# Shaping a nanobody against a SnoaL-like protein

The target is a SnoaL-like domain-containing protein from Actinomycetes: MVLREYMARMDGQDPDKALELLEPDFGFLIALPSGQRSGASRADFADYIAGRAAVDRTHEITRYAVDGDVETAYGFVVEKGAAVGAFLSAVRVSPAGLMARYQSFFTTDFDLVDRP

The starting binder is a nanobody: QVQLVESGGGSVQAGGSLRLSCAASGNTSSILALGWFRQAPGKEREGVAALIAFDGFIYYADSVKGRFTVSLDNAKNTVYLQMNSLKPEDTALYYCAARTAKGGFDPLDPSEYNYWGQGTQVTVSA

Modelled complex:
Amino acid sequence: MVLREYMARMDGQDPDKALELLEPDFGFLIALPSGQRSGASRADFADYIAGRAAVDRTHEITRYAVDGDVETAYGFVVEKGAAVGAFLSAVRVSPAGLMARYQSFFTTDFDLVDRP
Amino acid sequence: QVQLVESGGGSVQAGGSLRLSCAASGNTSSILALGWFRQAPGKEREGVAALIAFDGFIYYADSVKGRFTVSLDNAKNTVYLQMNSLKPEDTALYYCAARTAKGGFDPLDPSEYNYWGQGTQVTVSA
């Protein structure tokens, strides 16, 4: 399940390892309360990673579904055991098993489900 | 409650460098964004740079992009602003600010931030 591996790498000490999961023409949209970030290539996503400081927050997945070549995840971003917001993410997986298109939304003021 | 203390201000000549520090204390896990703002005499407070706590992404004002760099020391709850290639136009009182309010926001808009430091003066002479 590539979306789970992607989140684990992005939460890790070297987020650049997530680039290994992406197609060269990887397209993405990341919508946050602070604004949207998007791109049309793995190189654009590398620029996104380079624009980040390391933060002490991780993804806690509570719902995961796979339907054909699409994987979806819902969960919480957690700092020191407390949820700071909720994410809803989806990926289209290529025939090579790589991430081809990615869409993610994060909110701080709405939960779809309760945190377990 | 969040407390913010800036330090590192001073006087330099054009082309020089300074590093500002913002030490955060109190309920720091409630911080959703940490921003640097500045106010020159007779002007409104404006956004300089902001760190988004969710993913660590950093926004920069166009006027400082490529010259200023934000970094974070998680262990010390301290955010730094490295200011290089300083110009007289960068002369201002520099503030650190934190947003703990939920919902959508413009990271560089000072009205979005609800905790403020006292400010540290940066003076760049020609």
């Amino acid at each position: 399940m590539v979306l789970r591996e992607y989140m684990a790498r992005m939460d890790g000490q070297d987020p650049d390892k997530a680039l290994e999961l992406l197609e060269p023409d990887f397209g993405f949209l990341i919508a946050l309360p602070s604004g949207q970030r998007s791109g049309a290539s793995r190189a654009d996503f590398a620029d996104y990673i380079a624009g980040r400081a390391a933060v002490d927050r991780t993804h806690e997945i509570t719902r995961y579904a796979v339907d054909g070549d699409v994987e979806t995840a819902y969960g919480f971003v957690v700092e020191k055991g407390a949820a700071v917001g909720a994410f809803l993410s989806a990926v289209r997986v290529s025939p090579a098993g790589l991430m081809a298109r990615y869409q993610s939304f994060f909110t701080t003021d709405f939960d779809l489900v309760d945190r377990p | 409650q969040v407390q913010l203390v800036e330090s590192g201000g001073g006087s330099v000549q054009a082309g020089g460098s300074l590093r500002l520090s913002c030490a955060a204390s109190g309920n720091t896990s409630s911080i959703l964004a940490l921003g640097w703002f500045r106010q020159a005499p007779g002007k409104e407070r404006e956004g300089v740079a902001a760190l988004i706590a969710f993913d660590g992404f950093i926004y920069y004002a166009d006027s400082v992009k490529g010259r200023f760099t934000v970094s974070l020391d998680n262990a010390k709850n301290t955010v730094y602003l490295q200011m290089n290639s300083l110009k007289p136009e960068d002369t201002a009182l520099y503030y650190c600010a934190a947003r703990t309010a939920k919902g959508g926001f413009d990271p560089l808009d000072p009205s979005e931030y609800n905790y403020w430091g006292q400010g540290t003066q940066v003076t760049v002479s020609a």

Numbering runs sequentially along each chain, not by an antibody scheme. Structures and binding effects here are computed, not measured, and may be mistaken.

The site on the target includes a helix carrying Tyr48 and Gly51, strands carrying Leu32, Arg37 and Phe106, and loops holding Pro33, Ser34, Arg52 through Val55, Arg57 and Thr108. The nanobody lays CDR2 along the helix and the loop after it, while CDR3 reaches Pro33, Ser34 and Thr108.

Each variant is compared with the working design, the best one so far. Substitutions are always in the binder.

## The loop contacts

Gly103Leu, in CDR3, behaves in the model as a badly compromised binder. The glycine's backbone hydrogen-bonds to the target's Thr108, and with leucine the complex has no reliable pose. There may be little room for a side chain here.

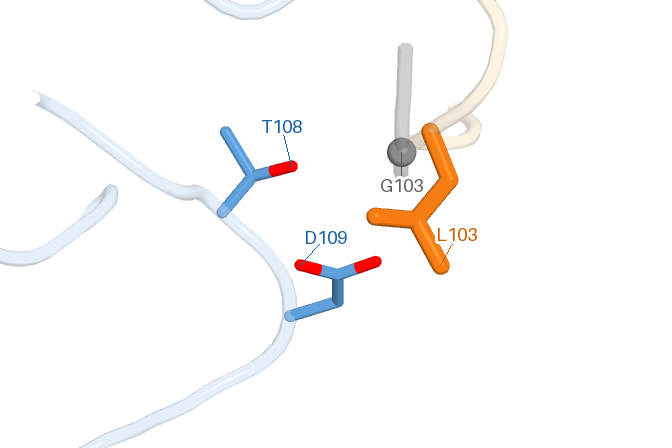
Gly103Leu overlaid on the earlier pose near target Thr108 and Asp109, with the old side chain gray, the new one orange and target residues blue. These views use one predicted model apiece and draw its polar contacts as dashes; a bond that most other predictions lack is treated as absent in the text.

Against the working design, Gly56Asp in CDR2 is predicted to be much the weaker binder. Gly56 pairs backbone to backbone with the target's Ala53, whereas the variant cannot be placed with confidence. A short, charged group may be costly to bury beside that loop.

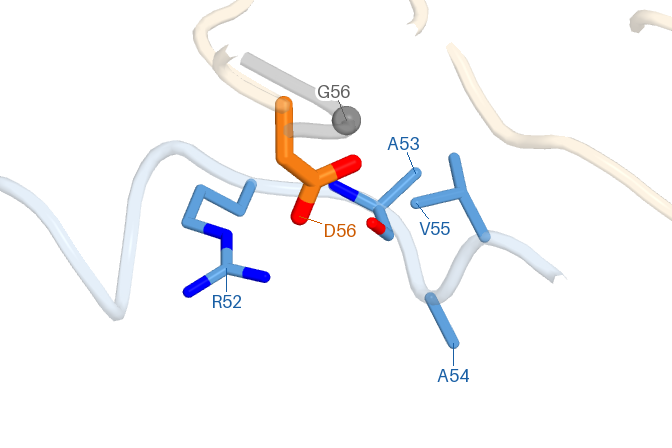
Gly56Asp overlaid on the earlier pose beside target Arg52, Ala53, Ala54 and Val55.

My prediction is that Asp55Tyr weakens binding. The aspartate hydrogen-bonds to the target's Tyr48 and, through a backbone contact, to its Arg52. Tyrosine yields no dependable pose, perhaps because a large ring cannot reproduce that compact polar fit.

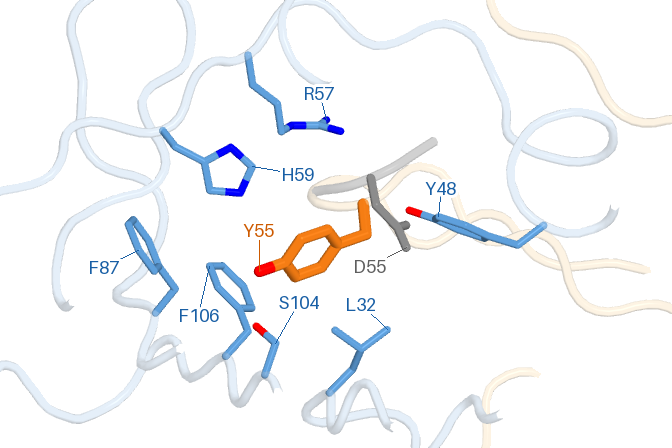
Asp55Tyr among target Leu32, Tyr48, Arg57 and Phe106.

Ser29Asn, in CDR1, comes out as a binder of about equal predicted strength. Serine only grazes the target, and asparagine's position gains a backbone hydrogen bond to the target's Arg57. That brings no evident benefit, so serine stays.

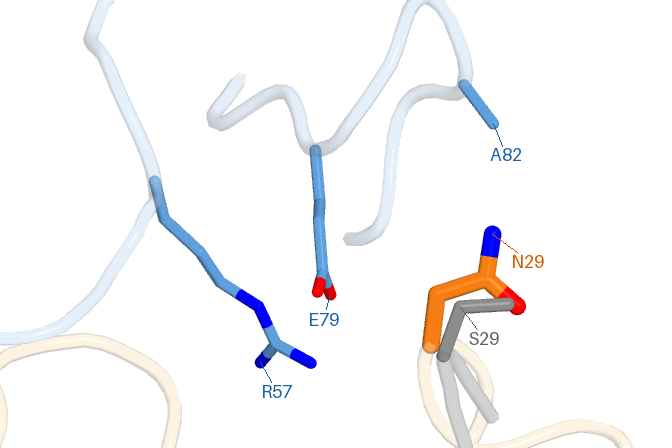
Ser29Asn near target Arg57, Glu79 and Ala82.

Compared with the working design, Asp55Leu is expected to bind far more weakly. Leucine is close to aspartate in size but cannot hydrogen-bond to the target's Tyr48, and no convincing complex emerges. This suggests that polarity matters here, beyond size alone.

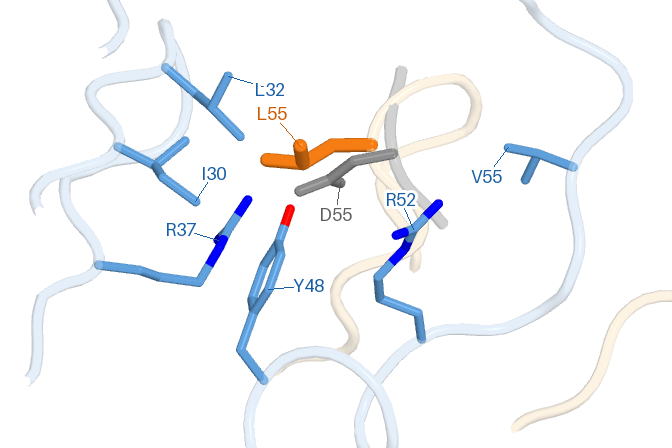
Asp55Leu overlaid on the earlier pose near target Leu32, Arg37, Tyr48 and Arg52.

## Around the target's Pro33 and Ser34

I expect from the modelling that Gly104Asp strengthens binding. Glycine hardly reaches the target's Pro33, while aspartate rests against it. The added contact may help, as might a less flexible CDR3. Asp104 joins the working design.

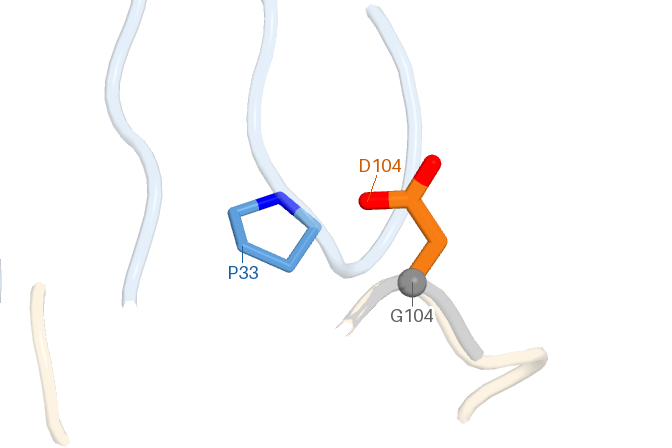
Gly104Asp beside target Pro33.

Ile52Glu, in CDR2, is modelled as an improved binder. Isoleucine simply leans on the target's Ser34. Glutamate hydrogen-bonds to both its side chain and backbone and also touches the target's Leu32, so a polar partner seems to suit this serine. Nearby, the binder's Asp55 gains a salt bridge to target Arg37, and its Phe54 reaches target Val84 and Gly85. Glu52 is carried forward.

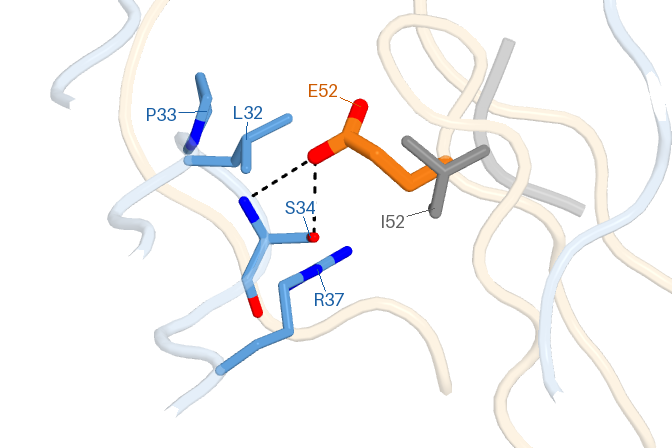
Ile52Glu with target Leu32, Pro33, Ser34 and Arg37.

Next to this working design, the combination of Leu32Asn, Ala53Ile and Gly103Ser is predicted to be far weaker. The binder's Leu32 sits against target Thr108, while its Ala53 and Gly103 make only glancing contact. The variant has no trustworthy pose. Lost packing or new crowding could be responsible, but no single substitution can be blamed.

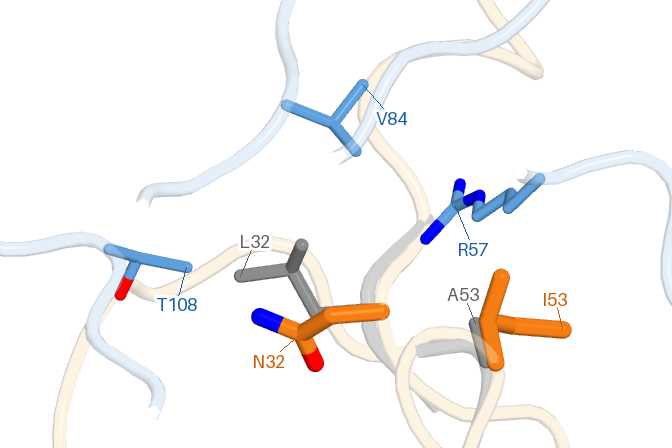
Ala53Ile and Leu32Asn overlaid on the earlier pose near target Arg57, Val84 and Thr108.

## The CDR2 tip and its neighbors

My prediction is that Phe54Leu, Asp55Asn and Gly56Ser together weaken binding greatly. They remove a ring that lies against target Leu32, Pro33 and Thr108, cancel the charge that pairs with target Arg37, and add a side chain beside target Ala53. The model finds no settled arrangement, and the effects cannot be separated.

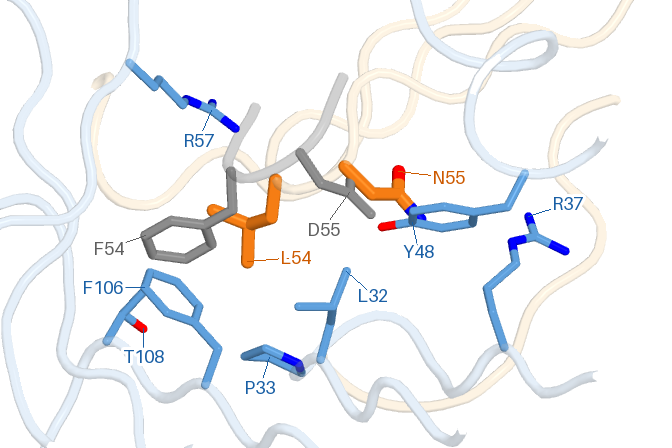
Phe54Leu and Asp55Asn among target Leu32, Pro33, Arg37, Tyr48 and Phe106.

The variant combining Leu32Tyr, Gly56Tyr and Phe105Ser behaves as an improved binder in the prediction. Tyr56 keeps the backbone pairing with target Ala53, packs against target Val55, Arg57 and Glu79, and hydrogen-bonds to that glutamate. Tyr32 trades leucine's contact with target Thr108 for Pro33 and Ser34, the patch that the binder's Phe105 held and Ser105 leaves.

The pose shifts as well. The binder's Phe54 and Lys102 now touch target Ser34, while CDR1 loses its backbone hydrogen bonds to target Arg57 and Glu52 leaves target Leu32. The credit belongs to the set, and all three substitutions enter the working design.

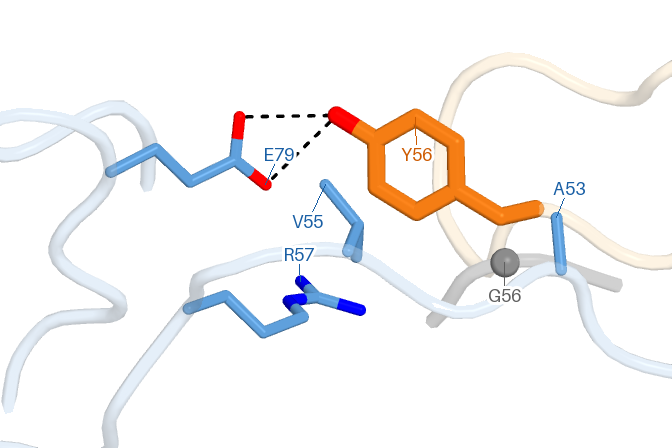
Gly56Tyr with target Ala53, Val55, Arg57 and Glu79.

Versus the new working design, Glu52His with Phe54Gln and Tyr56Trp is computed to be a much weaker binder. The changes replace the partner of target Ser34, the ring against target Phe106 and the hydroxyl near target Glu79. No credible pose remains, and any of them could be the cause.

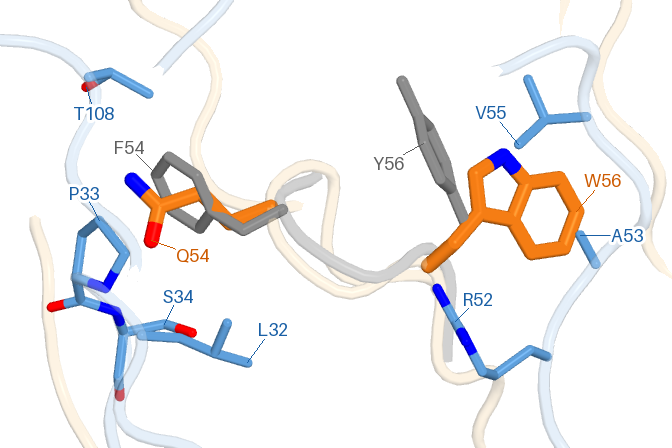
Tyr56Trp and Phe54Gln overlaid on the earlier pose near target Pro33, Ser34, Ala53 and Val55.

I expect from the model that Tyr56Ile sharply weakens binding. Isoleucine has neither the flat ring that lies along target Val55 and Arg57 nor a hydroxyl for target Glu79, and its placement is uncertain. Hydrophobic bulk alone appears insufficient, and branching near the backbone may disturb the loop.

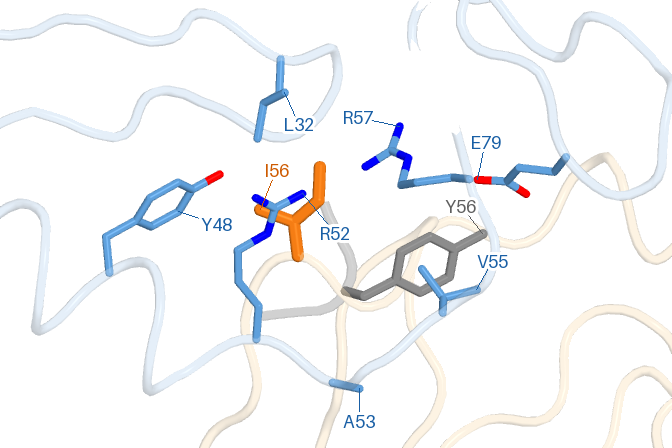
Tyr56Ile overlaid on the earlier pose near target Ala53, Val55, Arg57 and Glu79.

Phe54His is modelled as a severely compromised binder. Phenylalanine nestles among target Leu32, Pro33, Ser34, Phe106 and Thr108, whereas histidine gives no reliable complex. A smaller, more polar ring probably suits this largely nonpolar patch poorly.

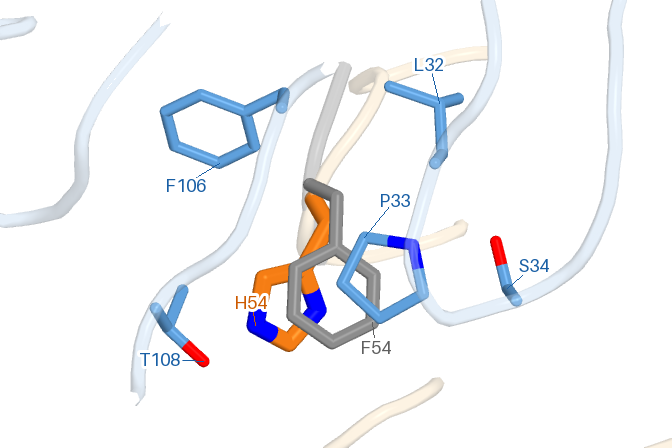
Phe54His overlaid on the earlier pose among target Leu32, Pro33, Ser34, Phe106 and Thr108.

## CDR1 and the flanks of the site

Relative to the working design, Tyr32Thr is predicted to be the weaker binder. Tyrosine covers target Pro33 and Ser34, but threonine makes no lasting contact. The binder's Lys102 swaps target Ser34 for a salt bridge with Asp109, and its Gly103 pairs with the backbone of target Pro33. Those gains apparently do not replace the ring.

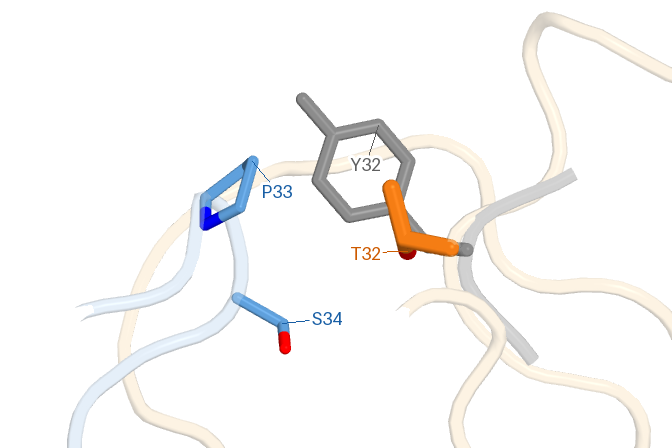
Tyr32Thr beside target Pro33 and Ser34.

My prediction is that Ala33Gly, Ile58Gly and Ala101Gly jointly weaken binding. Neither alanine touches the target consistently. Position 58 keeps its backbone bond to target Gly51 but loses its packing on target Ala53. That loss may contribute, as may the flexibility of the added glycines.

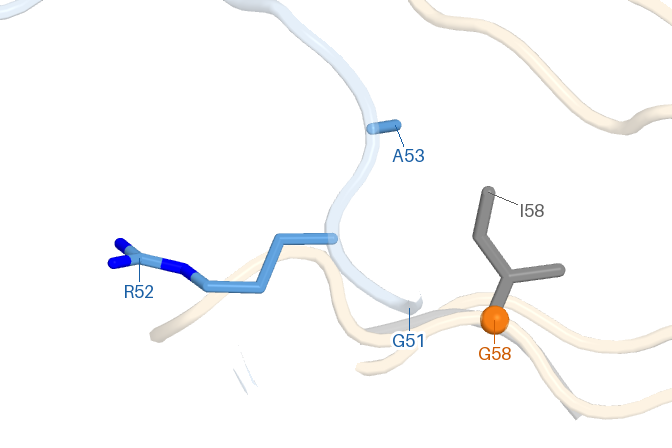
Ile58Gly near target Gly51, Arg52 and Ala53.

Tyr32Pro behaves in the model as a compromised binder. Like threonine, proline loses hold of target Pro33 and Ser34, while the binder's Lys102 moves from Ser34 to Pro33. Both results suggest that this position needs a side chain with reach.

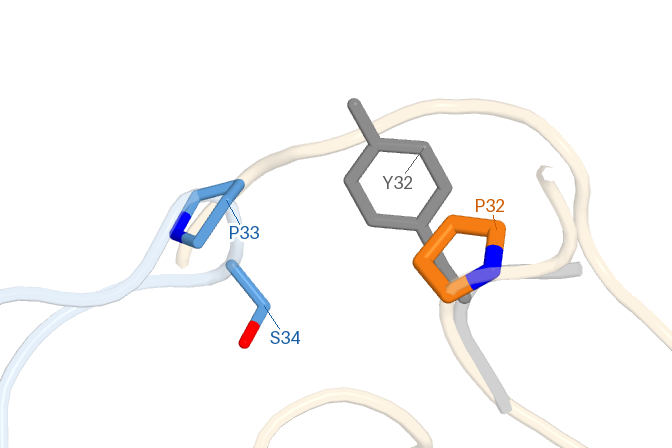
Tyr32Pro beside target Pro33 and Ser34.

## The aromatic contacts of CDR2

Against the working design, Phe57Leu is expected to bind far more weakly. Phenylalanine lies against target Arg37, Tyr48 and Gly51, and with leucine the model cannot settle on a pose. A flat ring probably fits the helix surface over that glycine better than a branched chain does.

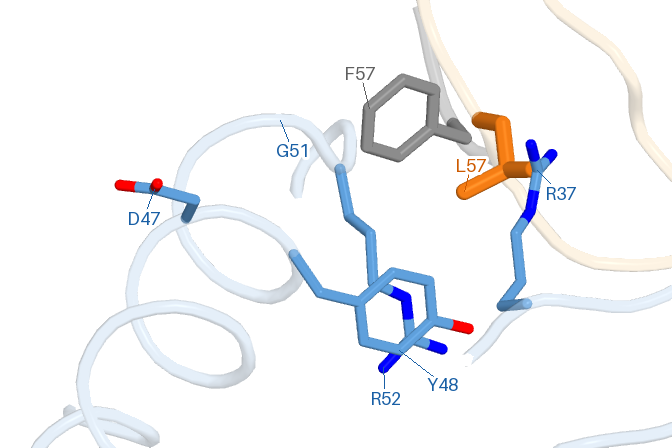
Phe57Leu overlaid on the earlier pose near target Arg37, Tyr48, Gly51 and Arg52.

I expect from the modelling that Phe54Thr greatly weakens binding. Threonine still touches target Pro33 and Phe106, but loses Leu32, Ser34, Thr108 and the backbone bond to Arg57. The binder's Tyr32 and Lys102 also leave target Ser34. CDR3 gains bonds to target Asp109 and Pro33, which seemingly cannot make up for an underfilled patch.

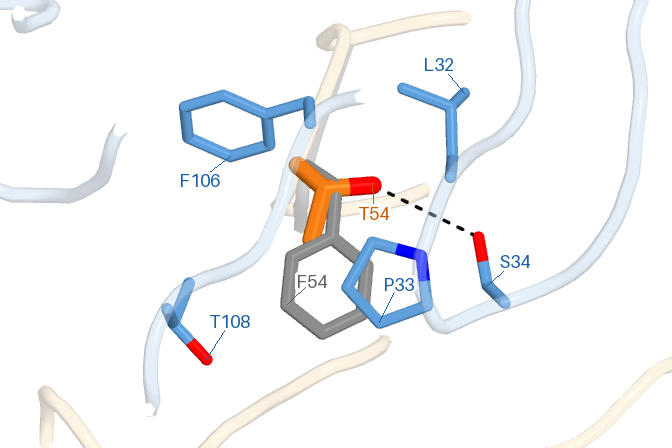
Phe54Thr among target Leu32, Pro33, Ser34, Phe106 and Thr108.

## What this target wants

The best design carries Leu32Tyr, Ile52Glu, Gly56Tyr, Gly104Asp and Phe105Ser. It has a confidently modelled interface and is predicted to bind far better than the starting nanobody.

Its sequence is: QVQLVESGGGSVQAGGSLRLSCAASGNTSSIYALGWFRQAPGKEREGVAALEAFDYFIYYADSVKGRFTVSLDNAKNTVYLQMNSLKPEDTALYYCAARTAKGDSDPLDPSEYNYWGQGTQVTVSA

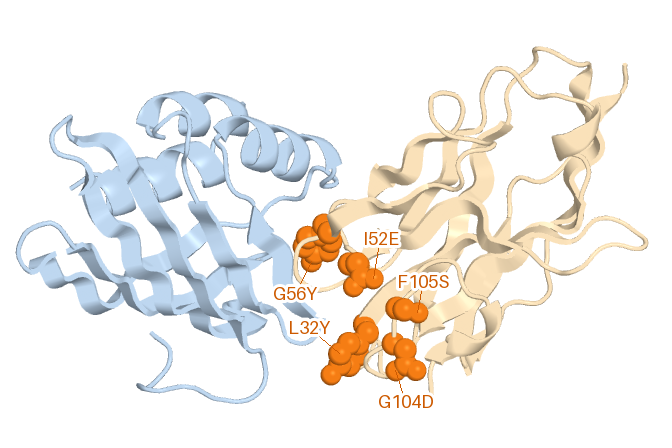
The final complex, with the target pale blue, the binder pale orange and side chains that differ from the start as orange spheres.

The predictions favor an interface carried by CDR2, with aromatic rings around a small acidic residue. Phe54 fills the patch by target Leu32, Pro33 and Phe106, and Phe57 lies on the helix. Between them, Asp55 bonds to target Tyr48 and Arg37, and Tyr56 reaches target Glu79. Backbone bonds from binder positions 56 and 58 hold the loop against target Ala53 and Gly51.

Around the target's Pro33 and Ser34, the models prefer a hydrogen-bonding glutamate at binder position 52 and a large side chain such as tyrosine at 32. Aspartate is favored over glycine at 104, although it has no steady target contact in the final pose.

They disfavor smaller or more polar replacements for Phe54, leucine at 57, leucine or tyrosine at 55, aspartate or isoleucine at 56, short side chains at 32 and bulk at 103. Throughout, extra hydrogen bonds and salt bridges at the edges are no guarantee of a better prediction, particularly when they come at the cost of a well-packed ring.